# Study Guide: A Two-Helix Face Against a Tail Fiber Protein

The target is the tail fiber protein from *Panagrellus redivivus*, possibly a single domain of it. Every structure and binding outcome below is a computer prediction, and nothing here has been measured in a laboratory.

Target sequence: MLYRSVIFSLLFTACIAEEYCPDRWVLGRYPYGNFCHRTISRYEVSTGEPTYIQADNWCRSQVGGRLASIHSDAENNIYRVNQIVMPSQLKGGAIGLIAEDGQSDTASNTRWLDGTPVTYNKIHVGTATQFNVTLLGYTGQWNTKVPAYNIQLAFRYIHCKMDALIR

Starting binder, 80 residues: MSREELLREFIEEIKEDVEKDIEYLKKKGKKSEAREFVEDEYEFYKEEVKVLAEDNEELMQELKDVFIEAMDYADKVIKE

Predicted starting complex, target first:
């Protein structure tokens, strides 16, 4: 009885899963879950100006990622710092927050593309007047006043997020 | 390309984007919102450019001049 109990405990301990990220992705650990973060230049997606939808599609092609949802200062800073280290383009980066046409761009009237709740925001104060997409700026604030039709000039970086992998 | 040249290119791209956005507001029947939109964009980009421009007051004035022009454009569109 004791021998089987000790062996069971050791085997149970050895089954603890390890979370990891693919090469070029950064593992982030949070009370709300563990994720992999990556920022790329728009030029990795297209030879021209990628659309917001093409940016999200690129993230999806990467093992099921999406344009990033951001739920803490720690997550926001990972993406903000990535923009600073790529200085060839200065327009900030796409994240997965959208506002519908004619809606206020508060937490209650925006949504993450990945469907997670909007509980943390750095929205720069203003009124959404049209269907808007969101750029993460170099200060860490979010510009939600970027009309979706103006995606050719809206951003230089693409911020992706995926669930951490388990091995 | 120098940091100043990159920032001036950025400022011109902002100008083009803001003018296109004003035209979009007009197309959506929301031209009365154009002034507030320009004010909001200036407050956002003022902080962004300030971080990147360090203490270059000439670049900050160039940004301000672009937004003065954008406000004039908004007023023109509102009056149409």
């Amino acid at each position: 009885m004791l021998y089987r109990s000790v062996i069971f405990s050791l085997l149970f301990t050895a089954c603890i899963a390890e979370e990891y990220c693919p090469d070029r992705w950064v593992l982030g650990r949070y009370p709300y879950g563990n994720f992999c973060h990556r920022t790329i230049s728009r030029y990795e997606v297209s030879t021209g100006e990628p659309t917001y939808i093409q940016a999200d599609n690129w993230c999806r092609s990467q093992v099921g990622g999406r344009l990033a949802s951001i739920h803490s200062d720690a997550e926001n800073n990972i993406y903000r710092v990535n923009q600073i280290v790529m200085p060839s383009q200065l327009k900030g980066g796409a994240i997965g927050l959208i506002a519908e046409d004619g809606q206020s761009d508060t937490a209650s009237n925006t949504r993450w593309l990945d469907g997670t709740p909007v509980t943390y925001n750095k929205i720069h104060v203003g009124t959404a007047t049209q269907f808007n997409v969101t750029l993460l700026g170099y200060t860490g604030q979010w510009n939600t006043k970027v009309p979706a039709y103006n995606i050719q000039l809206a951003f230089r970086y693409i911020h992706c997020k995926m669930d951490a992998l388990i091995r | 390309m120098s940091r100043e040249e990159l920032l001036r290119e950025f400022i011109e791209e902002i100008k083009e984007d803001v003018e296109k956005d004003i035209e979009y507001l007009k197309k959506k029947g929301k031209k009365s919102e154009a002034r507030e939109f320009v004010e909001d964009e200036y407050e956002f980009y003022k902080e962004e450019v300030k971080v990147l421009a360090e203490d270059n007051e000439e670049l900050m004035q160039e940004l301000k001049d672009v937004f003065i022009e954008a406000m004039d454009y908004a007023d023109k569109v509102i009056k149409e």

In the modelled complex, the binder lays helix 1 and helix 2 against the target. On helix 1, Phe10 rests on the target's Leu90 and Lys91, Glu13 forms salt bridges with Lys91 and Arg156, and Asp17 also pairs with Lys91. On helix 2, Phe44 meets target residues His124, Gln141 and Asn143, while Glu48 reaches Gly137, Tyr138 and Thr139. Each variant below is compared with the reference, meaning the best design so far.

## Variant 1: aspartate at position 48

Q: Aspartate in place of Glu48, on helix 2, keeps the charge but shortens the side chain. How does it fare against the starting design?

A: It is a poorer predicted binder, so the reference stays. Glu48 packs on the target's Gly137 and Tyr138 and hydrogen-bonds to Thr139 and to the backbone of Tyr138 and Thr139. Asp48 is not placed reliably by the model. The shorter acid may hold these partners less dependably in this setting.

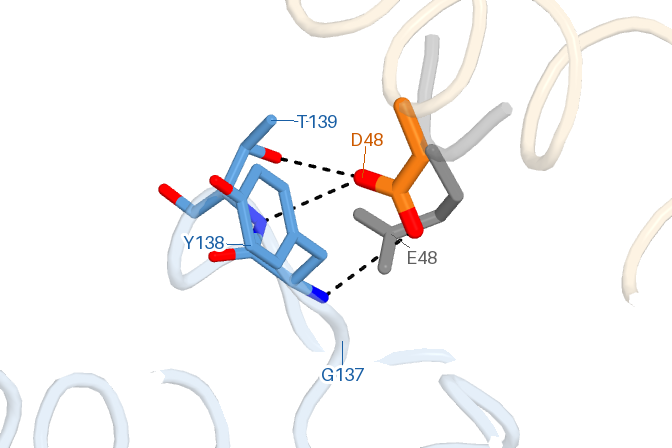
Aspartate in place of Glu48, with the old side chain in gray, the new one in orange, and target residues Gly137, Tyr138 and Thr139 in blue. Only one of the repeated predictions is pictured each time, with dashes for its possible hydrogen bonds; only those that persist from model to model count as bonds in the text.

## Variant 2: tryptophan at position 48

Q: What does tryptophan in place of Glu48 do to the same reference?

A: Predicted affinity falls sharply, and the mutation is dropped. The glutamate's hydrogen bonds around Tyr138 and Thr139 have no dependable replacement, since the position of Trp48 is uncertain. A likely factor is the swap of a charged acid for a bulky, uncharged ring.

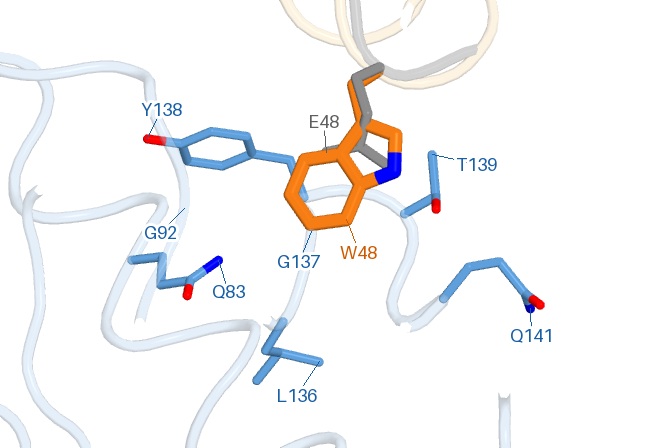
Tryptophan in place of Glu48, laid onto the earlier design's pose near target residues Gly137, Tyr138 and Thr139.

## Variant 3: alanine at 37 and tyrosine at 41

Q: Two helix 2 mutations arrive together: alanine in place of Phe37 and tyrosine in place of Glu41. What is the result?

A: The pair comes out behind in the prediction, leaving the reference unchanged. Phe37 has no lasting contact to lose, whereas Glu41 hydrogen-bonds to the target's Asn143. Neither new side chain settles clearly. Losing the acid at 41 may matter, but the pair cannot be separated.

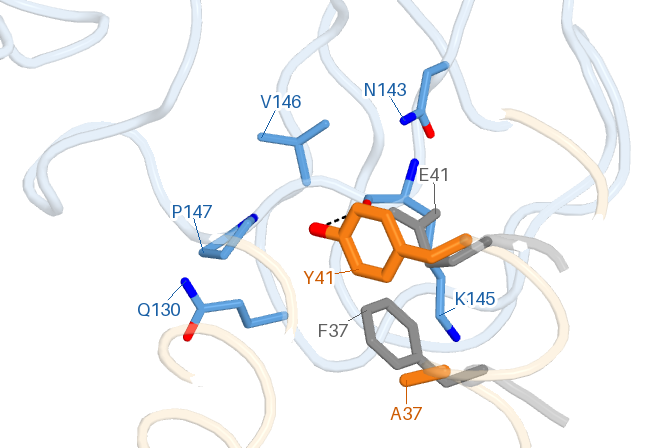
Tyrosine in place of Glu41 and alanine in place of Phe37, near target residues Asn143, Lys145 and Pro147.

## Variant 4: methionine at position 48

Q: Could methionine, flexible and uncharged, stand in for Glu48?

A: It is expected to reduce affinity by a large margin, so Glu48 remains. The model gives Met48 no trustworthy placement, and the glutamate's hydrogen bonds to Tyr138 and Thr139 go unreplaced. Methionine's lack of charge probably suits this polar spot poorly.

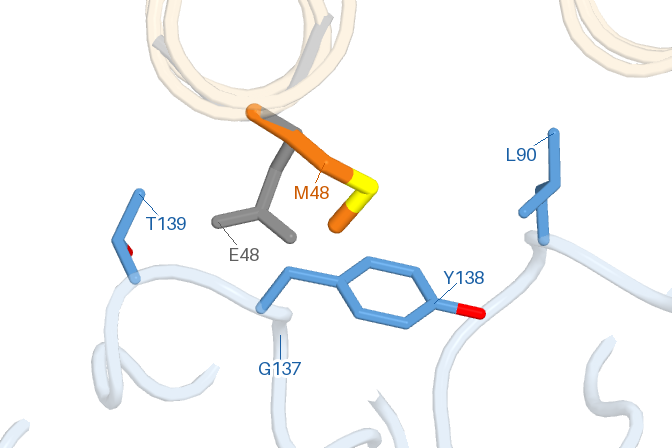
Methionine in place of Glu48, laid onto the earlier design's pose near target residues Leu90, Tyr138 and Thr139.

## Variant 5: phenylalanine at position 51

Q: Further along helix 2, phenylalanine takes the place of Val51. Does the larger side chain help or hurt?

A: It is a better predicted binder, and Phe51 is carried forward into the reference. Val51 makes only marginal contact with the target's Thr139. Phe51 packs on Ile84, Tyr138 and Thr139, so the gain plausibly comes from covering more nonpolar surface.

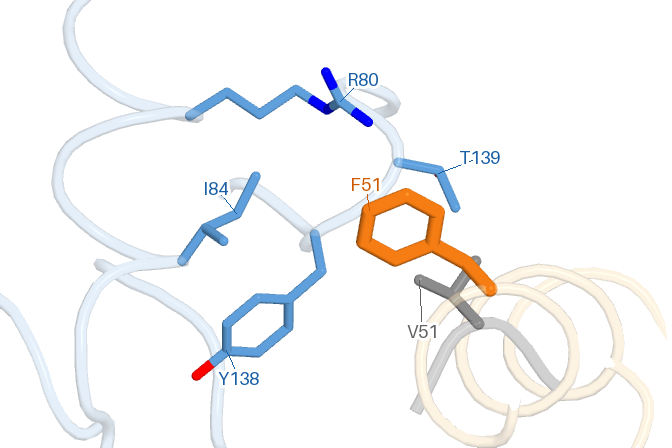
Phenylalanine in place of Val51, near target residues Ile84, Tyr138 and Thr139.

## Variant 6: aspartate at position 48, with Phe51 present

Q: Aspartate in place of Glu48 returns, now on the reference containing Phe51. What happens this time?

A: This variant comes out ahead in the prediction, and Asp48 joins Phe51 in the reference. Asp48 keeps the packing on Gly137 and Tyr138 and the hydrogen bonds to the backbone of Tyr138 and Thr139, giving up only the bond to Thr139's side chain. Elsewhere, Tyr24 gains contact with the target's Ile151. The shorter acid may fit better beside Phe51, though the contacts do not prove it.

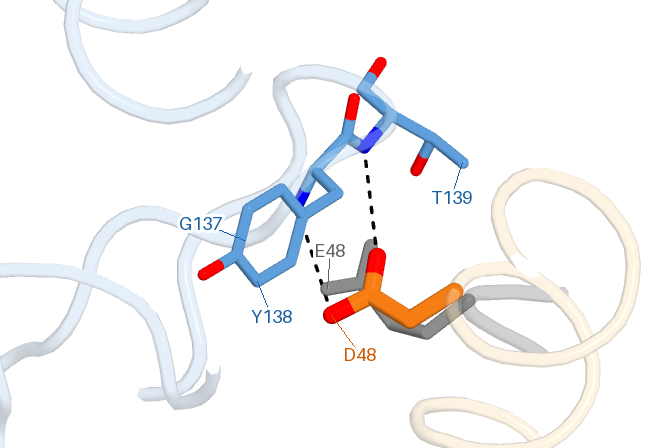
Aspartate in place of Glu48, near target residues Gly137, Tyr138 and Thr139.

## Variant 7: tryptophan at position 51

Q: If phenylalanine fits at position 51, what about tryptophan in place of Phe51?

A: Predicted affinity drops steeply, and Phe51 stays. Trp51 still touches the target's Ile84 and Thr139 but loses Tyr138, and Tyr24 on helix 1 loses Phe131. The larger ring system may simply be too big here.

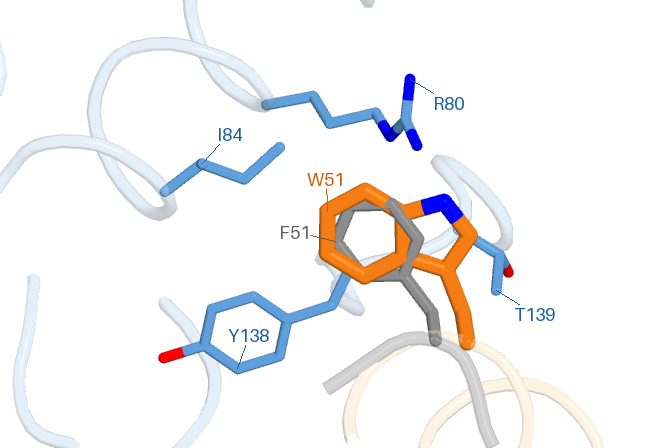
Tryptophan in place of Phe51, near target residues Ile84, Tyr138 and Thr139.

## Variant 8: tyrosine at position 44

Q: Tyrosine in place of Phe44 adds one hydroxyl group in the middle of helix 2. How does the reference respond?

A: The variant is a much poorer predicted binder, and Phe44 is kept. Tyr44 retains the target's His124, Gln141 and Asn143 and gains a hydrogen bond to the backbone of Gly137, but loses Trp142. Tyr24, Leu25 and Phe37 also lose Phe131. The added polar group perhaps disturbs the wider packing.

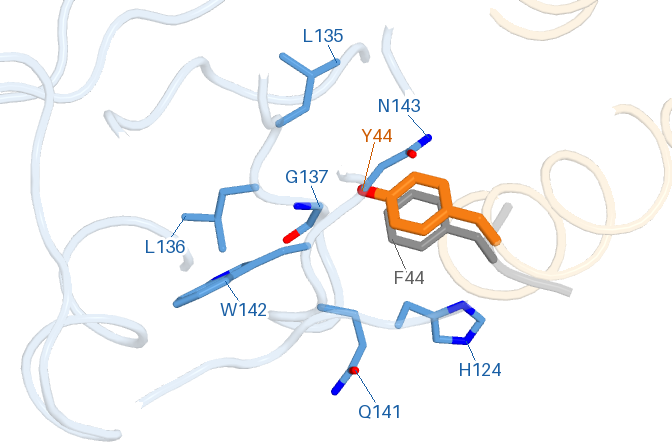
Tyrosine in place of Phe44, near target residues His124, Gly137, Gln141 and Trp142.

## Variant 9: arginine at position 13

Q: On helix 1, arginine in place of Glu13 reverses the charge. What does the prediction say?

A: It is expected to reduce affinity greatly, and the reference keeps Glu13. The glutamate forms a salt bridge with the target's Arg156; Arg13 instead puts one positive charge near another, and repulsion is the likely problem. Tyr24 also loses Phe131.

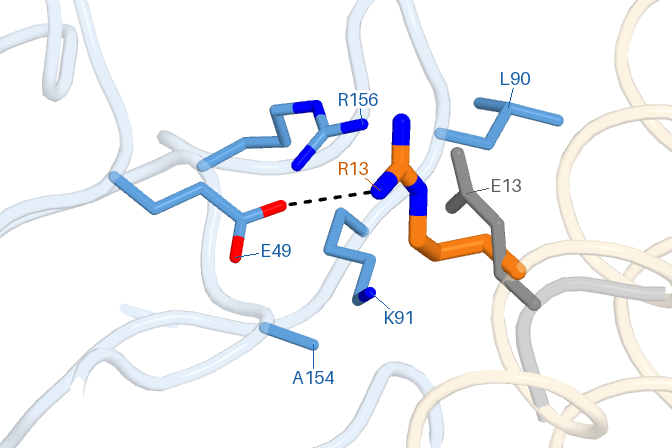
Arginine in place of Glu13, near target residues Lys91 and Arg156.

## Variant 10: arginine at position 44

Q: What follows from arginine in place of Phe44?

A: Predicted affinity is far lower, so the mutation is not kept. Phe44 packs on the target's His124, Gln141, Trp142 and Asn143, while Arg44 has no well-defined position. A charged chain is probably a weak substitute for an aromatic ring in this packed spot.

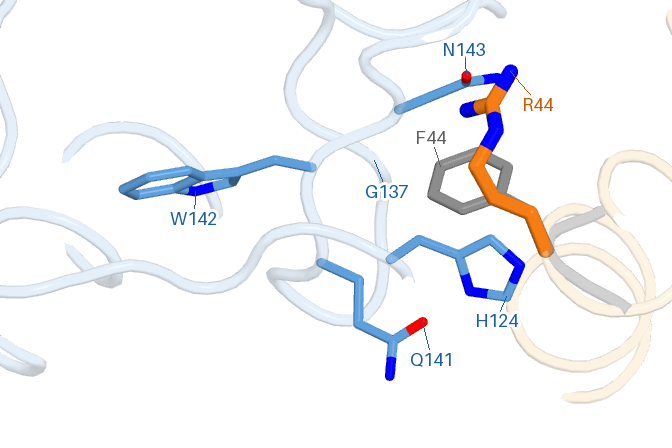
Arginine in place of Phe44, laid onto the earlier design's pose near target residues His124, Gln141 and Trp142.

## Variant 11: phenylalanine at 21 and leucine at 44

Q: Phenylalanine replaces Asp21 on helix 1 while leucine replaces Phe44 on helix 2. How does the pair perform?

A: It falls far behind in the prediction, and both original residues stay. Asp21 touches the target's Phe131 and Pro147, and Phe44 keeps its usual partners; neither replacement is modelled with confidence. Losing the aromatic ring at 44 may contribute, but the mutations are not isolated.

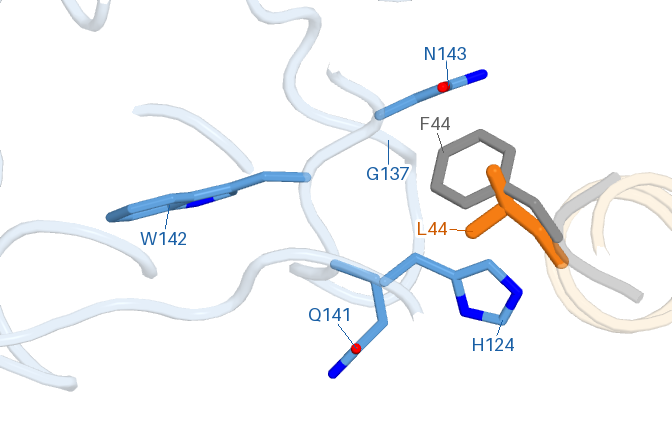
Leucine in place of Phe44, near target residues His124, Gln141 and Trp142.

## Variant 12: alanine at 36 and glutamine at 41

Q: Two helix 2 acids are neutralized at once: alanine in place of Glu36 and glutamine in place of Glu41. Where does that leave the design?

A: Predicted affinity rises by a large margin, and both mutations enter the reference beside Asp48 and Phe51. Glu36's hydrogen bond to the target's Thr127 gives way to Ala36 packing on Ala128, while Gln41 keeps the hydrogen bond to Asn143. Lys30 gains a salt bridge with Asp101, and Tyr24 loses Ile151. Shedding negative charge without losing contact may help, but credit cannot be divided.

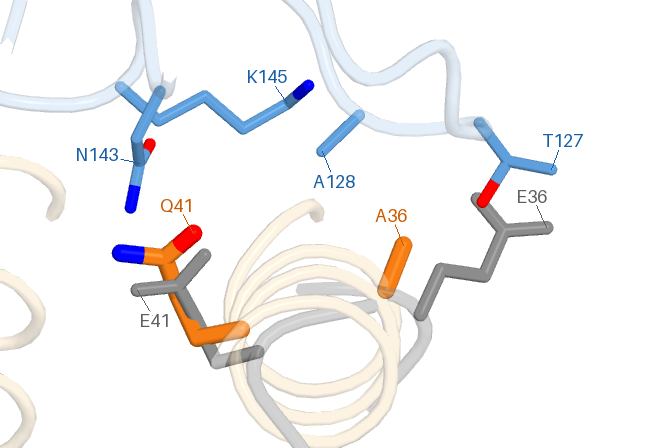
Glutamine in place of Glu41 and alanine in place of Glu36, near target residues Thr127, Ala128 and Asn143.

## Variant 13: alanine at 7 and phenylalanine at 41

Q: Alanine replaces Leu7 on helix 1, and phenylalanine replaces Gln41 on helix 2. What is predicted?

A: The double variant is a far poorer predicted binder, so neither mutation survives. Leu7 packs on the target's Leu90 and Gln41 hydrogen-bonds to Asn143; both replacements sit uncertainly. Less nonpolar bulk at 7 and lost polarity at 41 are both plausible causes.

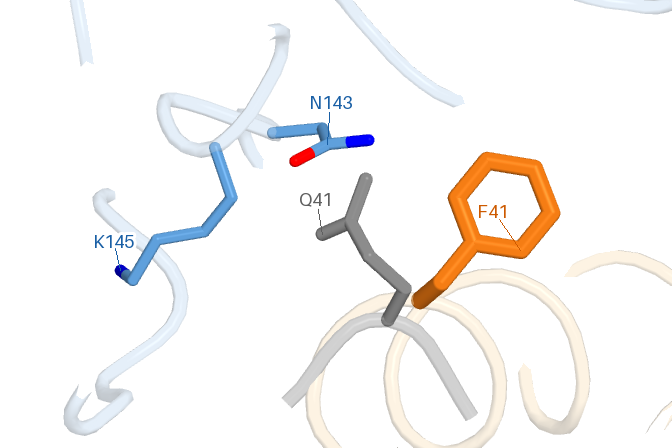
Phenylalanine in place of Gln41, near target residues Asn143 and Lys145.

## Variant 14: lysine at position 33

Q: Lysine in place of Glu33, near the start of helix 2, flips a charge. With what effect?

A: Predicted affinity plunges, and Glu33 is retained. Glu33 packs on the target's Thr129 and hydrogen-bonds to its side chain and backbone; Lys33 finds no lasting partner. The salt bridges from Lys30 to Asp101 and from Asp40 to Lys145 vanish too. The reversed charge probably explains at least the local loss.

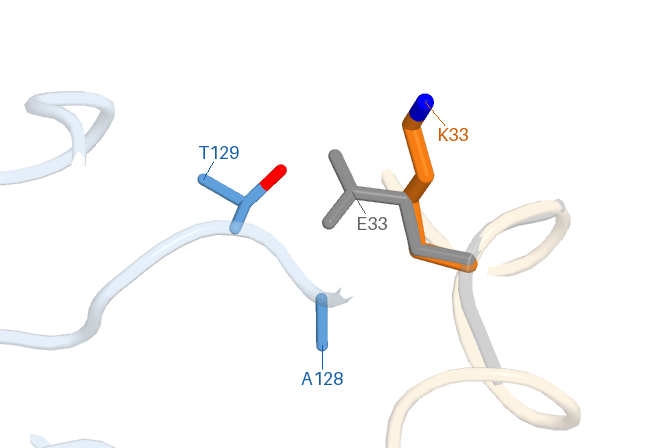
Lysine in place of Glu33, near target residues Ala128 and Thr129.

## Variant 15: tryptophan at 10 and histidine at 37

Q: Tryptophan replaces Phe10 on helix 1, with histidine in place of Phe37 on helix 2. Does this ring exchange pay off?

A: It comes out behind, leaving the reference intact. Trp10 still packs on the target's Leu90, Lys91 and Tyr138, and His37 on Phe131 and Lys145. Asp48 even gains a hydrogen bond to Thr139, but Lys30 loses Asp101 and Phe44 loses Trp142. Those distant losses may outweigh the gain; neither mutation can be blamed alone.

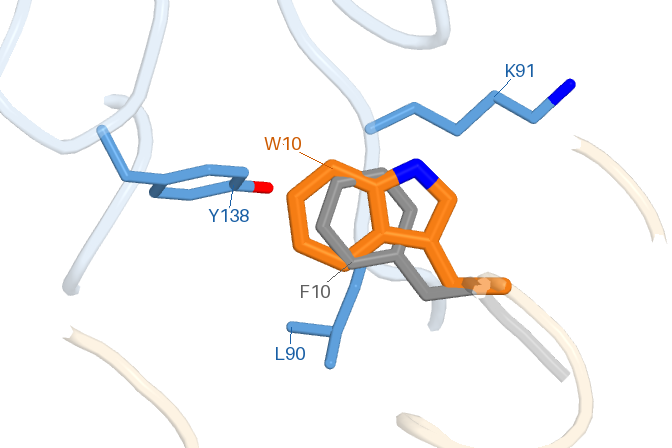
Tryptophan in place of Phe10, near target residues Leu90, Lys91 and Tyr138.

## Variant 16: asparagine at position 44

Q: How does asparagine, small and polar, do in place of Phe44?

A: It is expected to weaken binding severely, and Phe44 stays. The phenylalanine packs on the target's His124, Leu135, Gln141, Trp142 and Asn143, whereas Asn44 has no clear placement. The smaller polar group likely cannot fill the ring's role.

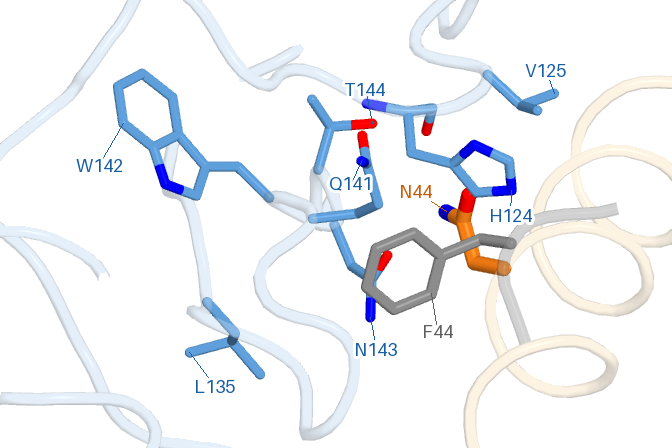
Asparagine in place of Phe44, near target residues His124, Leu135, Gln141 and Trp142.

## Variant 17: tyrosine at 10 and glutamate at 48

Q: Tyrosine replaces Phe10 while glutamate returns in place of Asp48. Is the combination useful?

A: It is a poorer predicted binder, so Phe10 and Asp48 remain. Tyr10 keeps the target's Leu90 and Lys91 but loses Tyr138. Glu48 keeps Asp48's contacts and adds a hydrogen bond to Thr139. The lost packing at 10 may count, but the pairing hides each mutation's share.

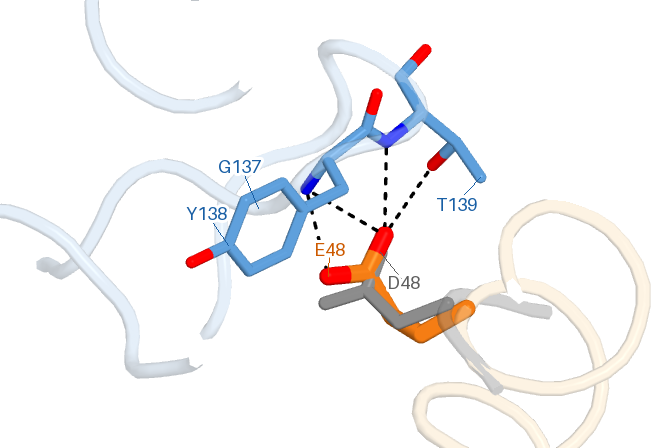
Glutamate in place of Asp48, near target residues Gly137, Tyr138 and Thr139.

## Variant 18: aspartate at position 13

Q: Finally for helix 1, what does aspartate in place of Glu13 change?

A: Predicted affinity is essentially unchanged, and the reference keeps Glu13. The salt bridge with the target's Arg156 is exchanged for a hydrogen bond to Gln89 and packing on Lys91. Retaining the negative charge near basic residues may be why little is lost.

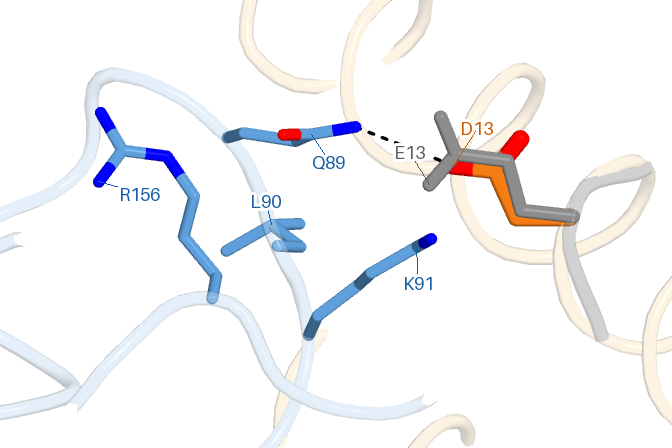
Aspartate in place of Glu13, near target residues Gln89, Lys91 and Arg156.

## The best design and its lessons

The overall best is the reference set by variant 12, carrying Ala36, Gln41, Asp48 and Phe51. It is predicted to bind far better than the starting design.

Final binder: MSREELLREFIEEIKEDVEKDIEYLKKKGKKSEARAFVEDQYEFYKEDVKFLAEDNEELMQELKDVFIEAMDYADKVIKE

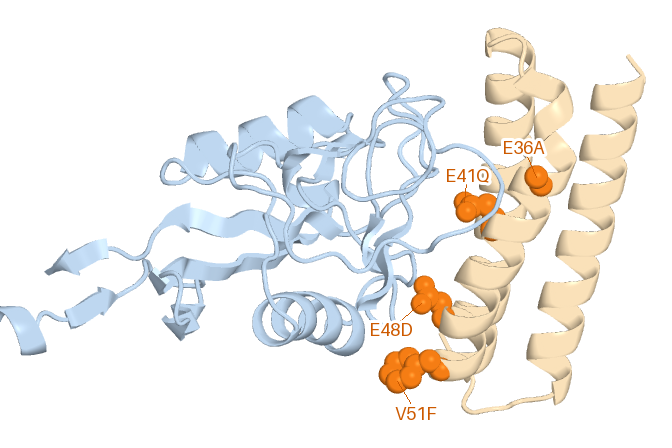
The whole final complex, with the target in pale blue, the binder in pale orange, and the side chains that differ from the start as orange spheres.

What does this target want from a binder? The predictions favor phenylalanine at position 44, set among His124, Leu135, Gln141, Trp142 and Asn143; tyrosine, arginine and asparagine each do far worse there, and leucine fails in a pair. Position 51 favors phenylalanine against Ile84, Tyr138 and Thr139, over both valine and tryptophan.

Position 48 favors an acid that can reach the backbone of Tyr138 and Thr139. Aspartate leads once Phe51 is present, but not before, and uncharged tryptophan and methionine are best avoided. Near Arg156 and Lys91, position 13 needs a negative charge: glutamate and aspartate look equivalent, while arginine is a poor choice. Position 33 favors glutamate beside Thr129, not lysine.

Other lessons are less certain because mutations came together. Alanine at 36 with glutamine at 41 is strongly favored as a pair, and aromatic residues at 41 appear only in losing pairs. Leu7, Phe10, Asp21 and Phe37 are sensibly kept, though no variant tests any of them alone.